The target was an N-acetyltransferase domain-containing protein from Bacteroidota, possibly a single domain of it. Its binding site combined a largely hydrophobic patch, neighbouring strand residues and a glycine-rich loop leading into a helix.

Target sequence: MKEEFLTIPLVKNETDHQYEITIDGSKAFITYRENPAMITLLHTEVEPALQGNGASTAVIEKTLDAIEQSGKKLNPLCPLVVAYIKRHPEWKRIVTEQSKSLD

Starting nanobody: QVQLQESGGGLVQPGGSLRLSCAASGSTSSIFAMGWYRQVPGKERELVATIYSDGGTFFADSARGRFTISRGNAKNTVYLQMNNLKPEDTAVYYCWSVDEDDLDALTWGQGTQVTVSS

Co-folded model of the target and the binder:
Amino acid sequence: MKEEFLTIPLVKNETDHQYEITIDGSKAFITYRENPAMITLLHTEVEPALQGNGASTAVIEKTLDAIEQSGKKLNPLCPLVVAYIKRHPEWKRIVTEQSKSLD
Amino acid sequence: QVQLQESGGGLVQPGGSLRLSCAASGSTSSIFAMGWYRQVPGKERELVATIYSDGGTFFADSARGRFTISRGNAKNTVYLQMNNLKPEDTAVYYCWSVDEDDLDALTWGQGTQVTVSS
Repeated sequence: MKEEFLTIPLVKNETDHQYEITIDGSKAFITYRENPAMITLLHTEVEPALQGNGASTAVIEKTLDAIEQSGKKLNPLCPLVVAYIKRHPEWKRIVTEQSKSLD
Repeated sequence: QVQLQESGGGLVQPGGSLRLSCAASGSTSSIFAMGWYRQVPGKERELVATIYSDGGTFFADSARGRFTISRGNAKNTVYLQMNNLKPEDTAVYYCWSVDEDDLDALTWGQGTQVTVSS
């Protein structure tokens, strides 16, 4: 991710079920569902002010790191997360073996 | 810069079939993936199916085995064939696309209503 995003905190918003970052009042976020063993990432959105600046990469990388640190497996259903992992296949280490979204 | 137009929705009896179409226009040369979400009023959108530029596909569990996704000859049209439809498949179906050079947003269509009536 770009250096400007390194200090931006990831927030796990348990009320709205999303991982989010906020930059200058605008959000990038990934919605999720969770069970004891697994976090499923469903939908990624970047508010217009953040588009074209790498905010989706930042929120995805921070979220993948948070999931790995949690010890849970990832089920990546969000098309943006799938695209990211296809470009960065080292992250397959946390993807549940039951996921079929990665060929 | 990409525009998506859905069509093919309608009313169908349980067990019936529908074919949804999504035509992409505009700056389409770098589309990495296209697919379908659906939304029941008052609920969040859920992923249904994805087709990637390399031909790979993905289906949510609710769709696997009943739905197929394909790309038309022009490559910028995507089809969702829905078979053995159930009342719980009733939703607005949205086409979406992802650009390989910019992962910051999905582009969404306007939606097409699918109603499976008993």

All structures and binding outcomes here were computed rather than measured. Numbering is sequential along each chain, not by an antibody scheme. Each candidate was made from, and compared with, the best design so far, called the template.

## Candidate 1: Y52S+V98W

The binder's Tyr52, in CDR2, rested on target Val82, and its Val98, in CDR3, on target Leu80. The Y52S+V98W variant was predicted to bind more weakly than the template. No reliable pose emerged, but serine may have left a gap, or tryptophan may have crowded the hydrophobic patch.

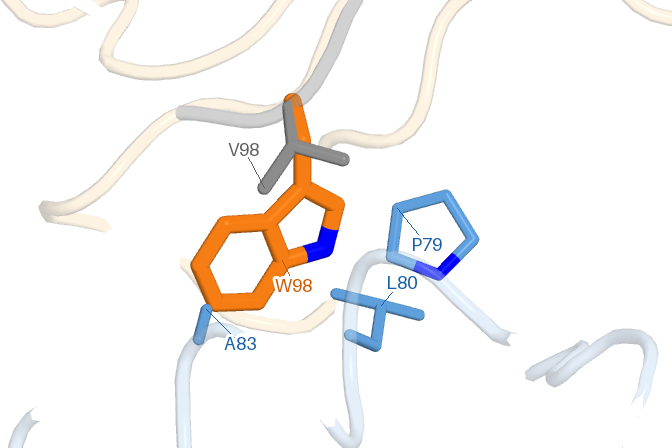
V98W overlaid on the template's pose, with the old side chain gray, the new one orange, and target Pro79, Leu80 and Ala83 blue. In every panel, a dashed line is a polar contact in that particular model; the text follows the consensus of the predictions, so the two can differ.

## Candidate 2: L103R

Leu103 in CDR3 lay against target Leu80. L103R was expected to leave the binder holding the target less tightly. The complex could not be modelled with confidence; a likely cost was bringing a charged group onto a nonpolar surface.

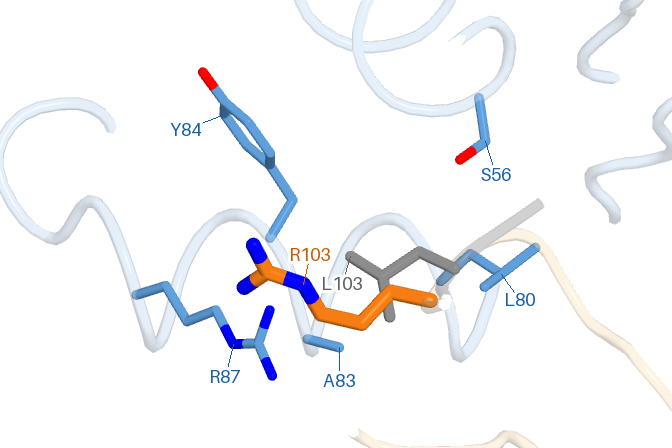
L103R overlaid on the template's pose, near target Leu80, Tyr84 and Arg87.

## Candidate 3: E100S+D102E

In CDR3, the backbone of Glu100 hydrogen-bonded to target Arg87, while Asp102 grazed target Gly52. With E100S+D102E, the complex was predicted to form less readily, and its geometry was uncertain. Serine could have offered the same backbone bond, so the old contacts did not explain the result.

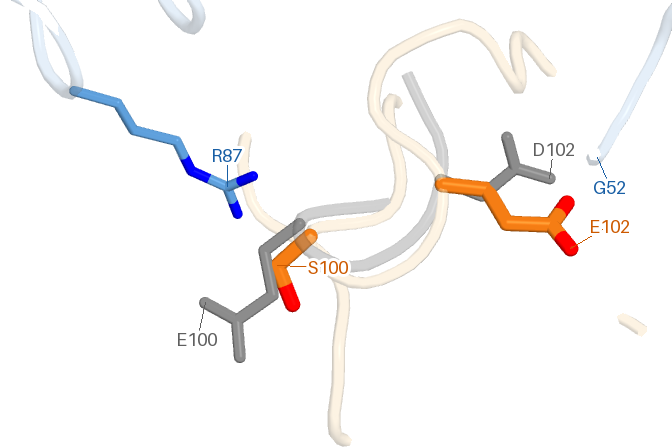
E100S+D102E overlaid on the template's pose, with target Gly52 and Arg87.

## Candidate 4: D101E+D104E

Asp101 in CDR3 only brushed target Arg87. The binder's Asp104 lay against target Gln51 and hydrogen-bonded to the backbone of Gly52, Asn53, Gly54 and Ser56, and to the Ser56 side chain. After D101E+D104E, the interface was computed to be less stable, with no dependable pose. Backbone amides at the start of a helix often cradle a carboxylate, and the longer Glu104 may have fitted that cradle less well.

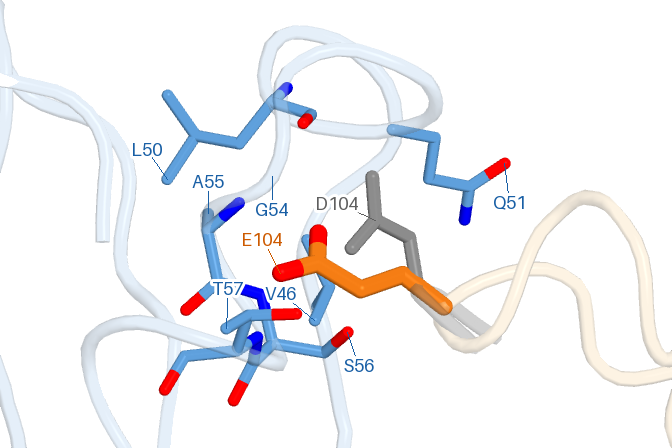
D104E overlaid on the template's pose, beside target Gln51, Gly54, Ala55 and Ser56.

## Candidate 5: G56I+D104N

Gly56 in CDR2 had no lasting target contact, whereas the binder's Asp104 held the glycine-rich loop. Carrying G56I+D104N, the binder was predicted to engage the target less readily. Its placement was unresolved. Asparagine kept aspartate's size without its charge, suggesting that the charge mattered, although replacing glycine could also have strained CDR2.

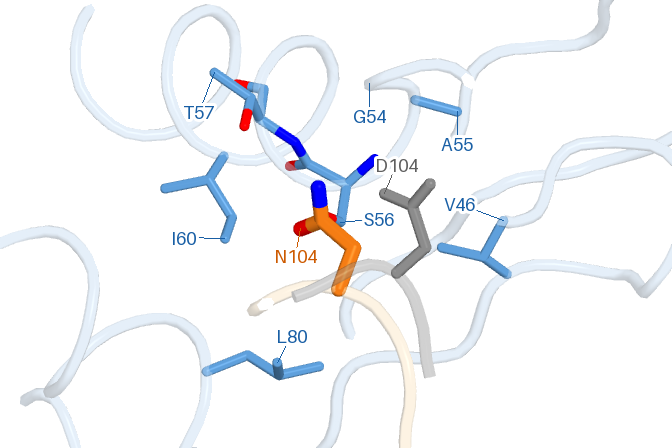
D104N overlaid on the template's pose, beside target Gly54, Ala55, Ser56 and Thr57.

## Candidate 6: F58L

Phe58 in CDR2 sat against target Leu77, Lys100 and Ser101. The F58L variant was predicted to bind far more tightly and became the template.

The pose shifted, and Leu58 settled on target Leu77 and Pro79. Elsewhere in the binder, framework Tyr37 gained a hydrogen bond to target His43, Thr50 reached target Pro79, and Phe32 met target Arg87. The smaller, still hydrophobic side chain probably let the whole binding face seat better than the rigid ring had allowed.

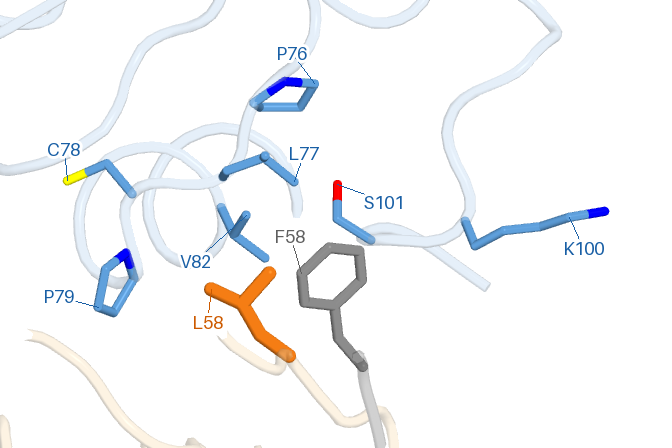
F58L among target Leu77, Pro79, Lys100 and Ser101.

## Candidate 7: Y52H+L106R

In the new template, Tyr52 hydrogen-bonded to the backbone of target Pro79 and covered Pro79, Val82, Ala83 and Lys86. Leu106 in CDR3 skimmed target Leu80. Y52H+L106R left the binder with a much looser predicted hold.

His52 kept only target Val82 and Lys86, and the binder's Asp54 lost its packing against that lysine. Arg106 lay on target Leu80 and bonded to the backbone of Thr44, while binder Leu58 gained target Ser101. These additions perhaps could not repay the loss of tyrosine's reach and hydrogen bond, though arginine's charge may have carried its own cost.

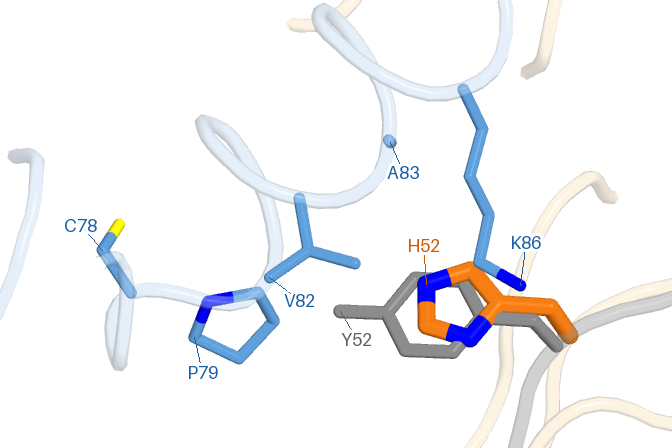
Y52H facing target Pro79, Val82, Ala83 and Lys86.

## Candidate 8: Y52K+W96E

The binder's Tyr52 spanned the target helix from Pro79 to Lys86, and Trp96 in CDR3 leaned on the same proline. With Y52K+W96E, the complex was expected to form far less readily. No trustworthy pose was found. Exchanging both aromatic rings for charged groups plausibly stripped the hydrophobic patch of its cover.

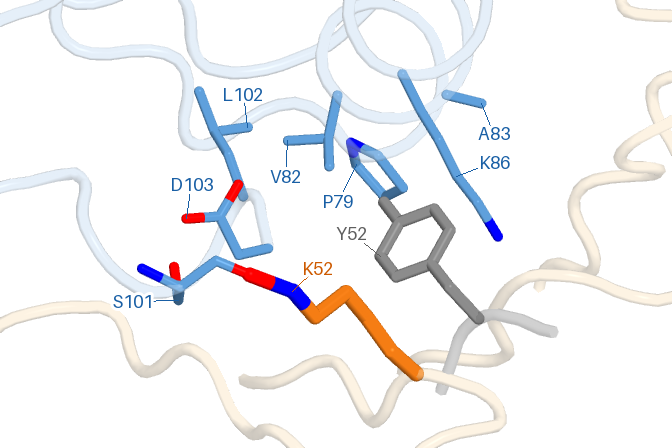
Y52K with target Pro79, Val82, Ala83 and Lys86.

## Candidate 9: L103P+L106F

In the template's CDR3, Leu103 rested on target Tyr84, and Leu106 scarcely reached target Leu80. After L103P+L106F, the modelled interface was more stable, and both changes were carried forward.

Phe106 packed against target Leu80, while Pro103 only grazed target Ser56 and Leu80. The binder's Leu58 added target Val82 and Ser101, and its Asp104 added Val46; its Phe32 lost target Lys86 and Arg87, and its Thr50 lost packing on Pro79. The larger ring may have filled spare room while proline stiffened CDR3, but neither change was tested alone.

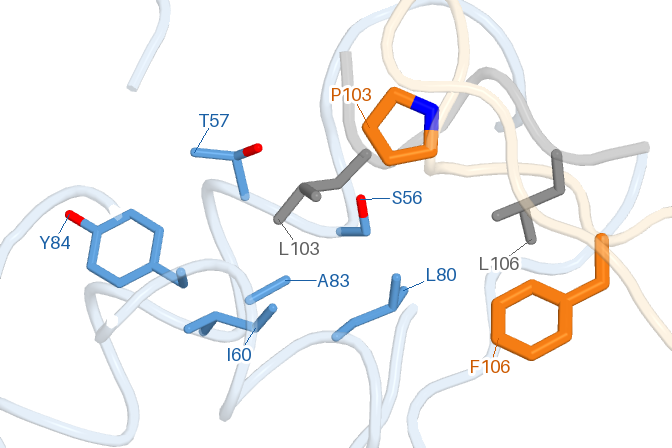
L103P+L106F near target Ser56, Leu80 and Tyr84.

## Candidate 10: L58F

The binder's Leu58 now touched target Leu77, Pro79, Val82 and Ser101. Against the template, the L58F variant was computed to bind far more weakly and had no well-defined pose. This reversal supported the inference that the ring hindered seating, even with the altered CDR3.

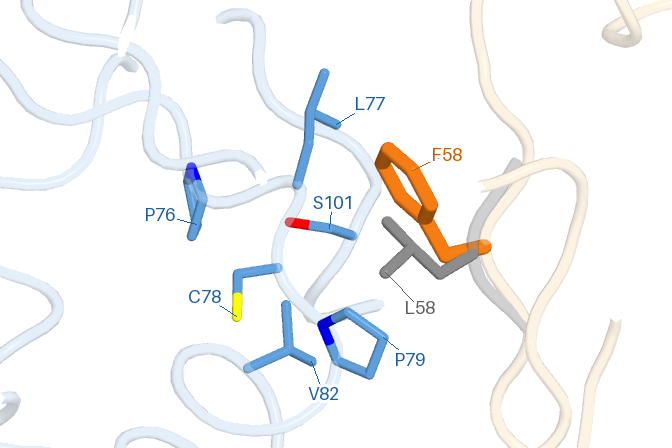
L58F overlaid on the template's pose, among target Leu77, Pro79, Val82 and Ser101.

## Candidate 11: F32P

Phe32 in CDR1 leaned on target Ala83. F32P was predicted to loosen the binder's hold. Pro32 made no persistent contact, and although binder Pro103 gained packing on target Leu80, binder Tyr52 came away from Val82, Ala83 and Lys86. Proline may have reshaped CDR1 or withdrawn support from the neighbouring CDR2.

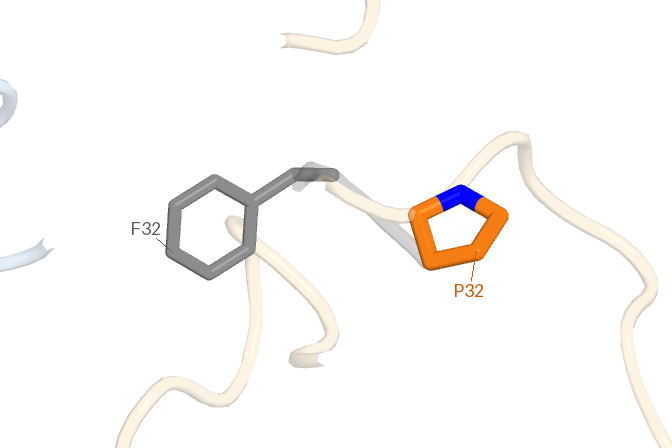
F32P with the template laid onto the new pose and no target residue near enough to draw.

## Candidate 12: D54N+L58F

Asp54 in CDR2 formed a salt bridge with target Lys86, and binder Leu58 occupied the patch around target Leu77. With D54N+L58F, the complex was predicted to form far less readily and could not be placed reliably. L58F alone had already caused a large drop, so the cost of neutralising Asp54 remained unknown.

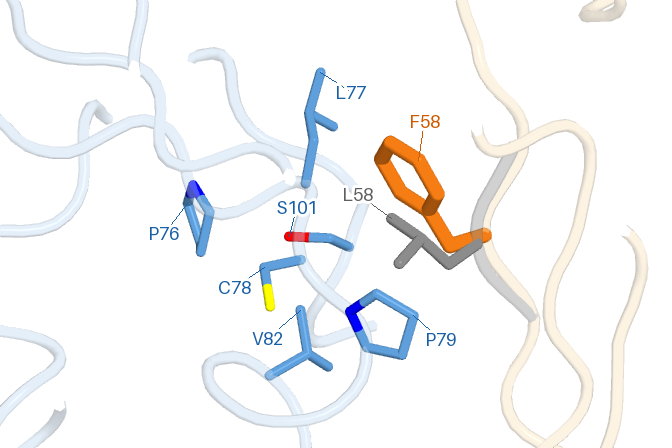
L58F overlaid on the template's pose, beside target Pro76, Leu77, Pro79 and Val82.

## Candidate 13: Y52V+L58V

The binder's Tyr52 bonded to the backbone of target Pro79 and lay along Val82, Ala83 and Lys86; its Leu58 covered target Leu77, Pro79, Val82 and Ser101. After Y52V+L58V, the computed interface was much less stable.

Val52 retained only target Lys86, and Val58 only target Leu77 and Val82. Binder Leu47 and Phe106 picked up target Leu77 and Pro79, respectively. Valine was probably too short at one or both positions, so hydrophobicity alone seemed insufficient.

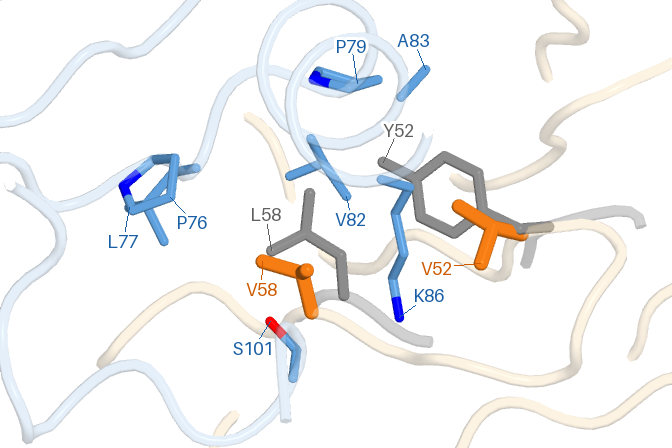
Y52V+L58V with target Leu77, Pro79, Val82 and Lys86.

## Candidate 14: Y52F+D104E

Both binder residues hydrogen-bonded to target backbone, Tyr52 at Pro79 and Asp104 from Gly52 through Ser56. Y52F+D104E was expected to leave the binder attached far less tightly.

Phe52 lay on target Pro79, Val82 and Lys86 but made no hydrogen bond. Glu104 kept most of the loop bonds, losing the one to target Asn53. Binder Thr50 gained packing on target Pro79 as Leu58 lost it. The missing hydroxyl, the longer acid or both could have been responsible.

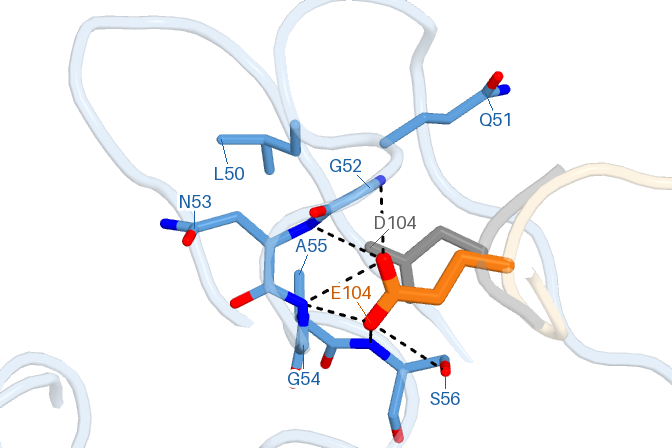
D104E against target Gln51, Gly52, Asn53, Gly54, Ala55 and Ser56.

## Candidate 15: T50I+D54Y

In CDR2, Thr50 lightly touched target Pro79, and Asp54 paired with target Lys86. Bearing T50I+D54Y, the binder was predicted to engage much less readily, with no convincing pose. Tyrosine could not have kept the salt bridge, and isoleucine may have crowded the proline; their effects could not be separated.

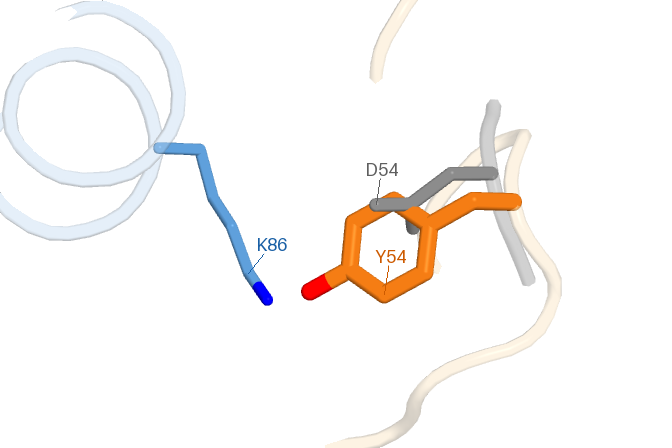
D54Y beside target Lys86.

## Candidate 16: F32L+A105R

Phe32 in CDR1 rested on target Ala83, and Ala105 in CDR3 just reached target Gln51. The F32L+A105R variant was predicted to bind more tightly and replaced the template.

Arg105 lay along target Gln51 and hydrogen-bonded to both its backbone and its side chain. Leu32 only brushed target Ala83, while binder Phe106 gained target His43. Arginine's length and hydrogen-bond donors plausibly suited this polar edge, though its contribution was not isolated. Leucine may have preserved CDR1's shape where proline had not.

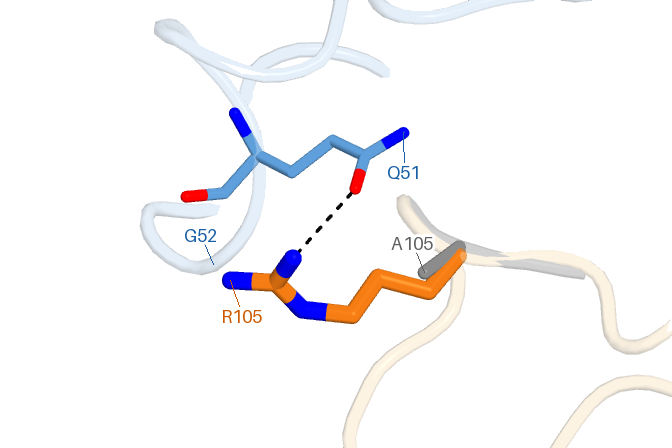
A105R beside target Gln51 and Gly52.

## The resulting design and the target's preferences

Candidate 16 was the best design overall. It carried F32L+F58L+L103P+A105R+L106F, had a confidently modelled interface, and was predicted to bind far better than the starting nanobody.

Final sequence: QVQLQESGGGLVQPGGSLRLSCAASGSTSSILAMGWYRQVPGKERELVATIYSDGGTLFADSARGRFTISRGNAKNTVYLQMNNLKPEDTAVYYCWSVDEDDPDRFTWGQGTQVTVSS

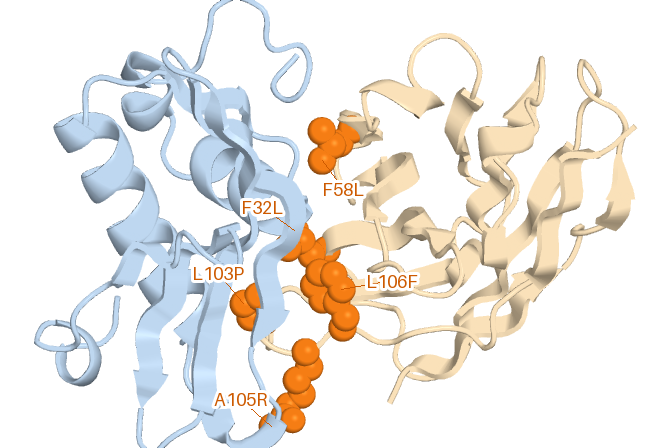
The final complex, with the target pale blue, the binder pale orange and the side chains changed from the start as orange spheres.

On the hydrophobic patch, the predictions favored a close nonpolar fit. The clearest preference was for leucine at binder position 58, against target Leu77, Pro79 and Val82. The binder's Leu47 and Trp96 also covered target Pro79, and its Val98 and Phe106 covered Leu80. Tyrosine at binder position 52 supplied both a ring and a hydrogen bond to target backbone; every candidate replacing it fared worse, though always with a second change.

Around that patch, the favored designs matched the target's polar groups. They placed the short acid Asp104 in the glycine-rich loop, Asp54 opposite target Lys86, Tyr37 at target His43 and, in the best design, Arg105 along target Gln51.

The predictions argued most directly against phenylalanine at binder position 58, arginine at 103 and proline at 32. Paired changes also cautioned against shortening Tyr52 and Leu58 to valine, replacing the aromatic side chains on the patch with charged ones, lengthening or neutralising Asp104, and giving up the acid at position 54.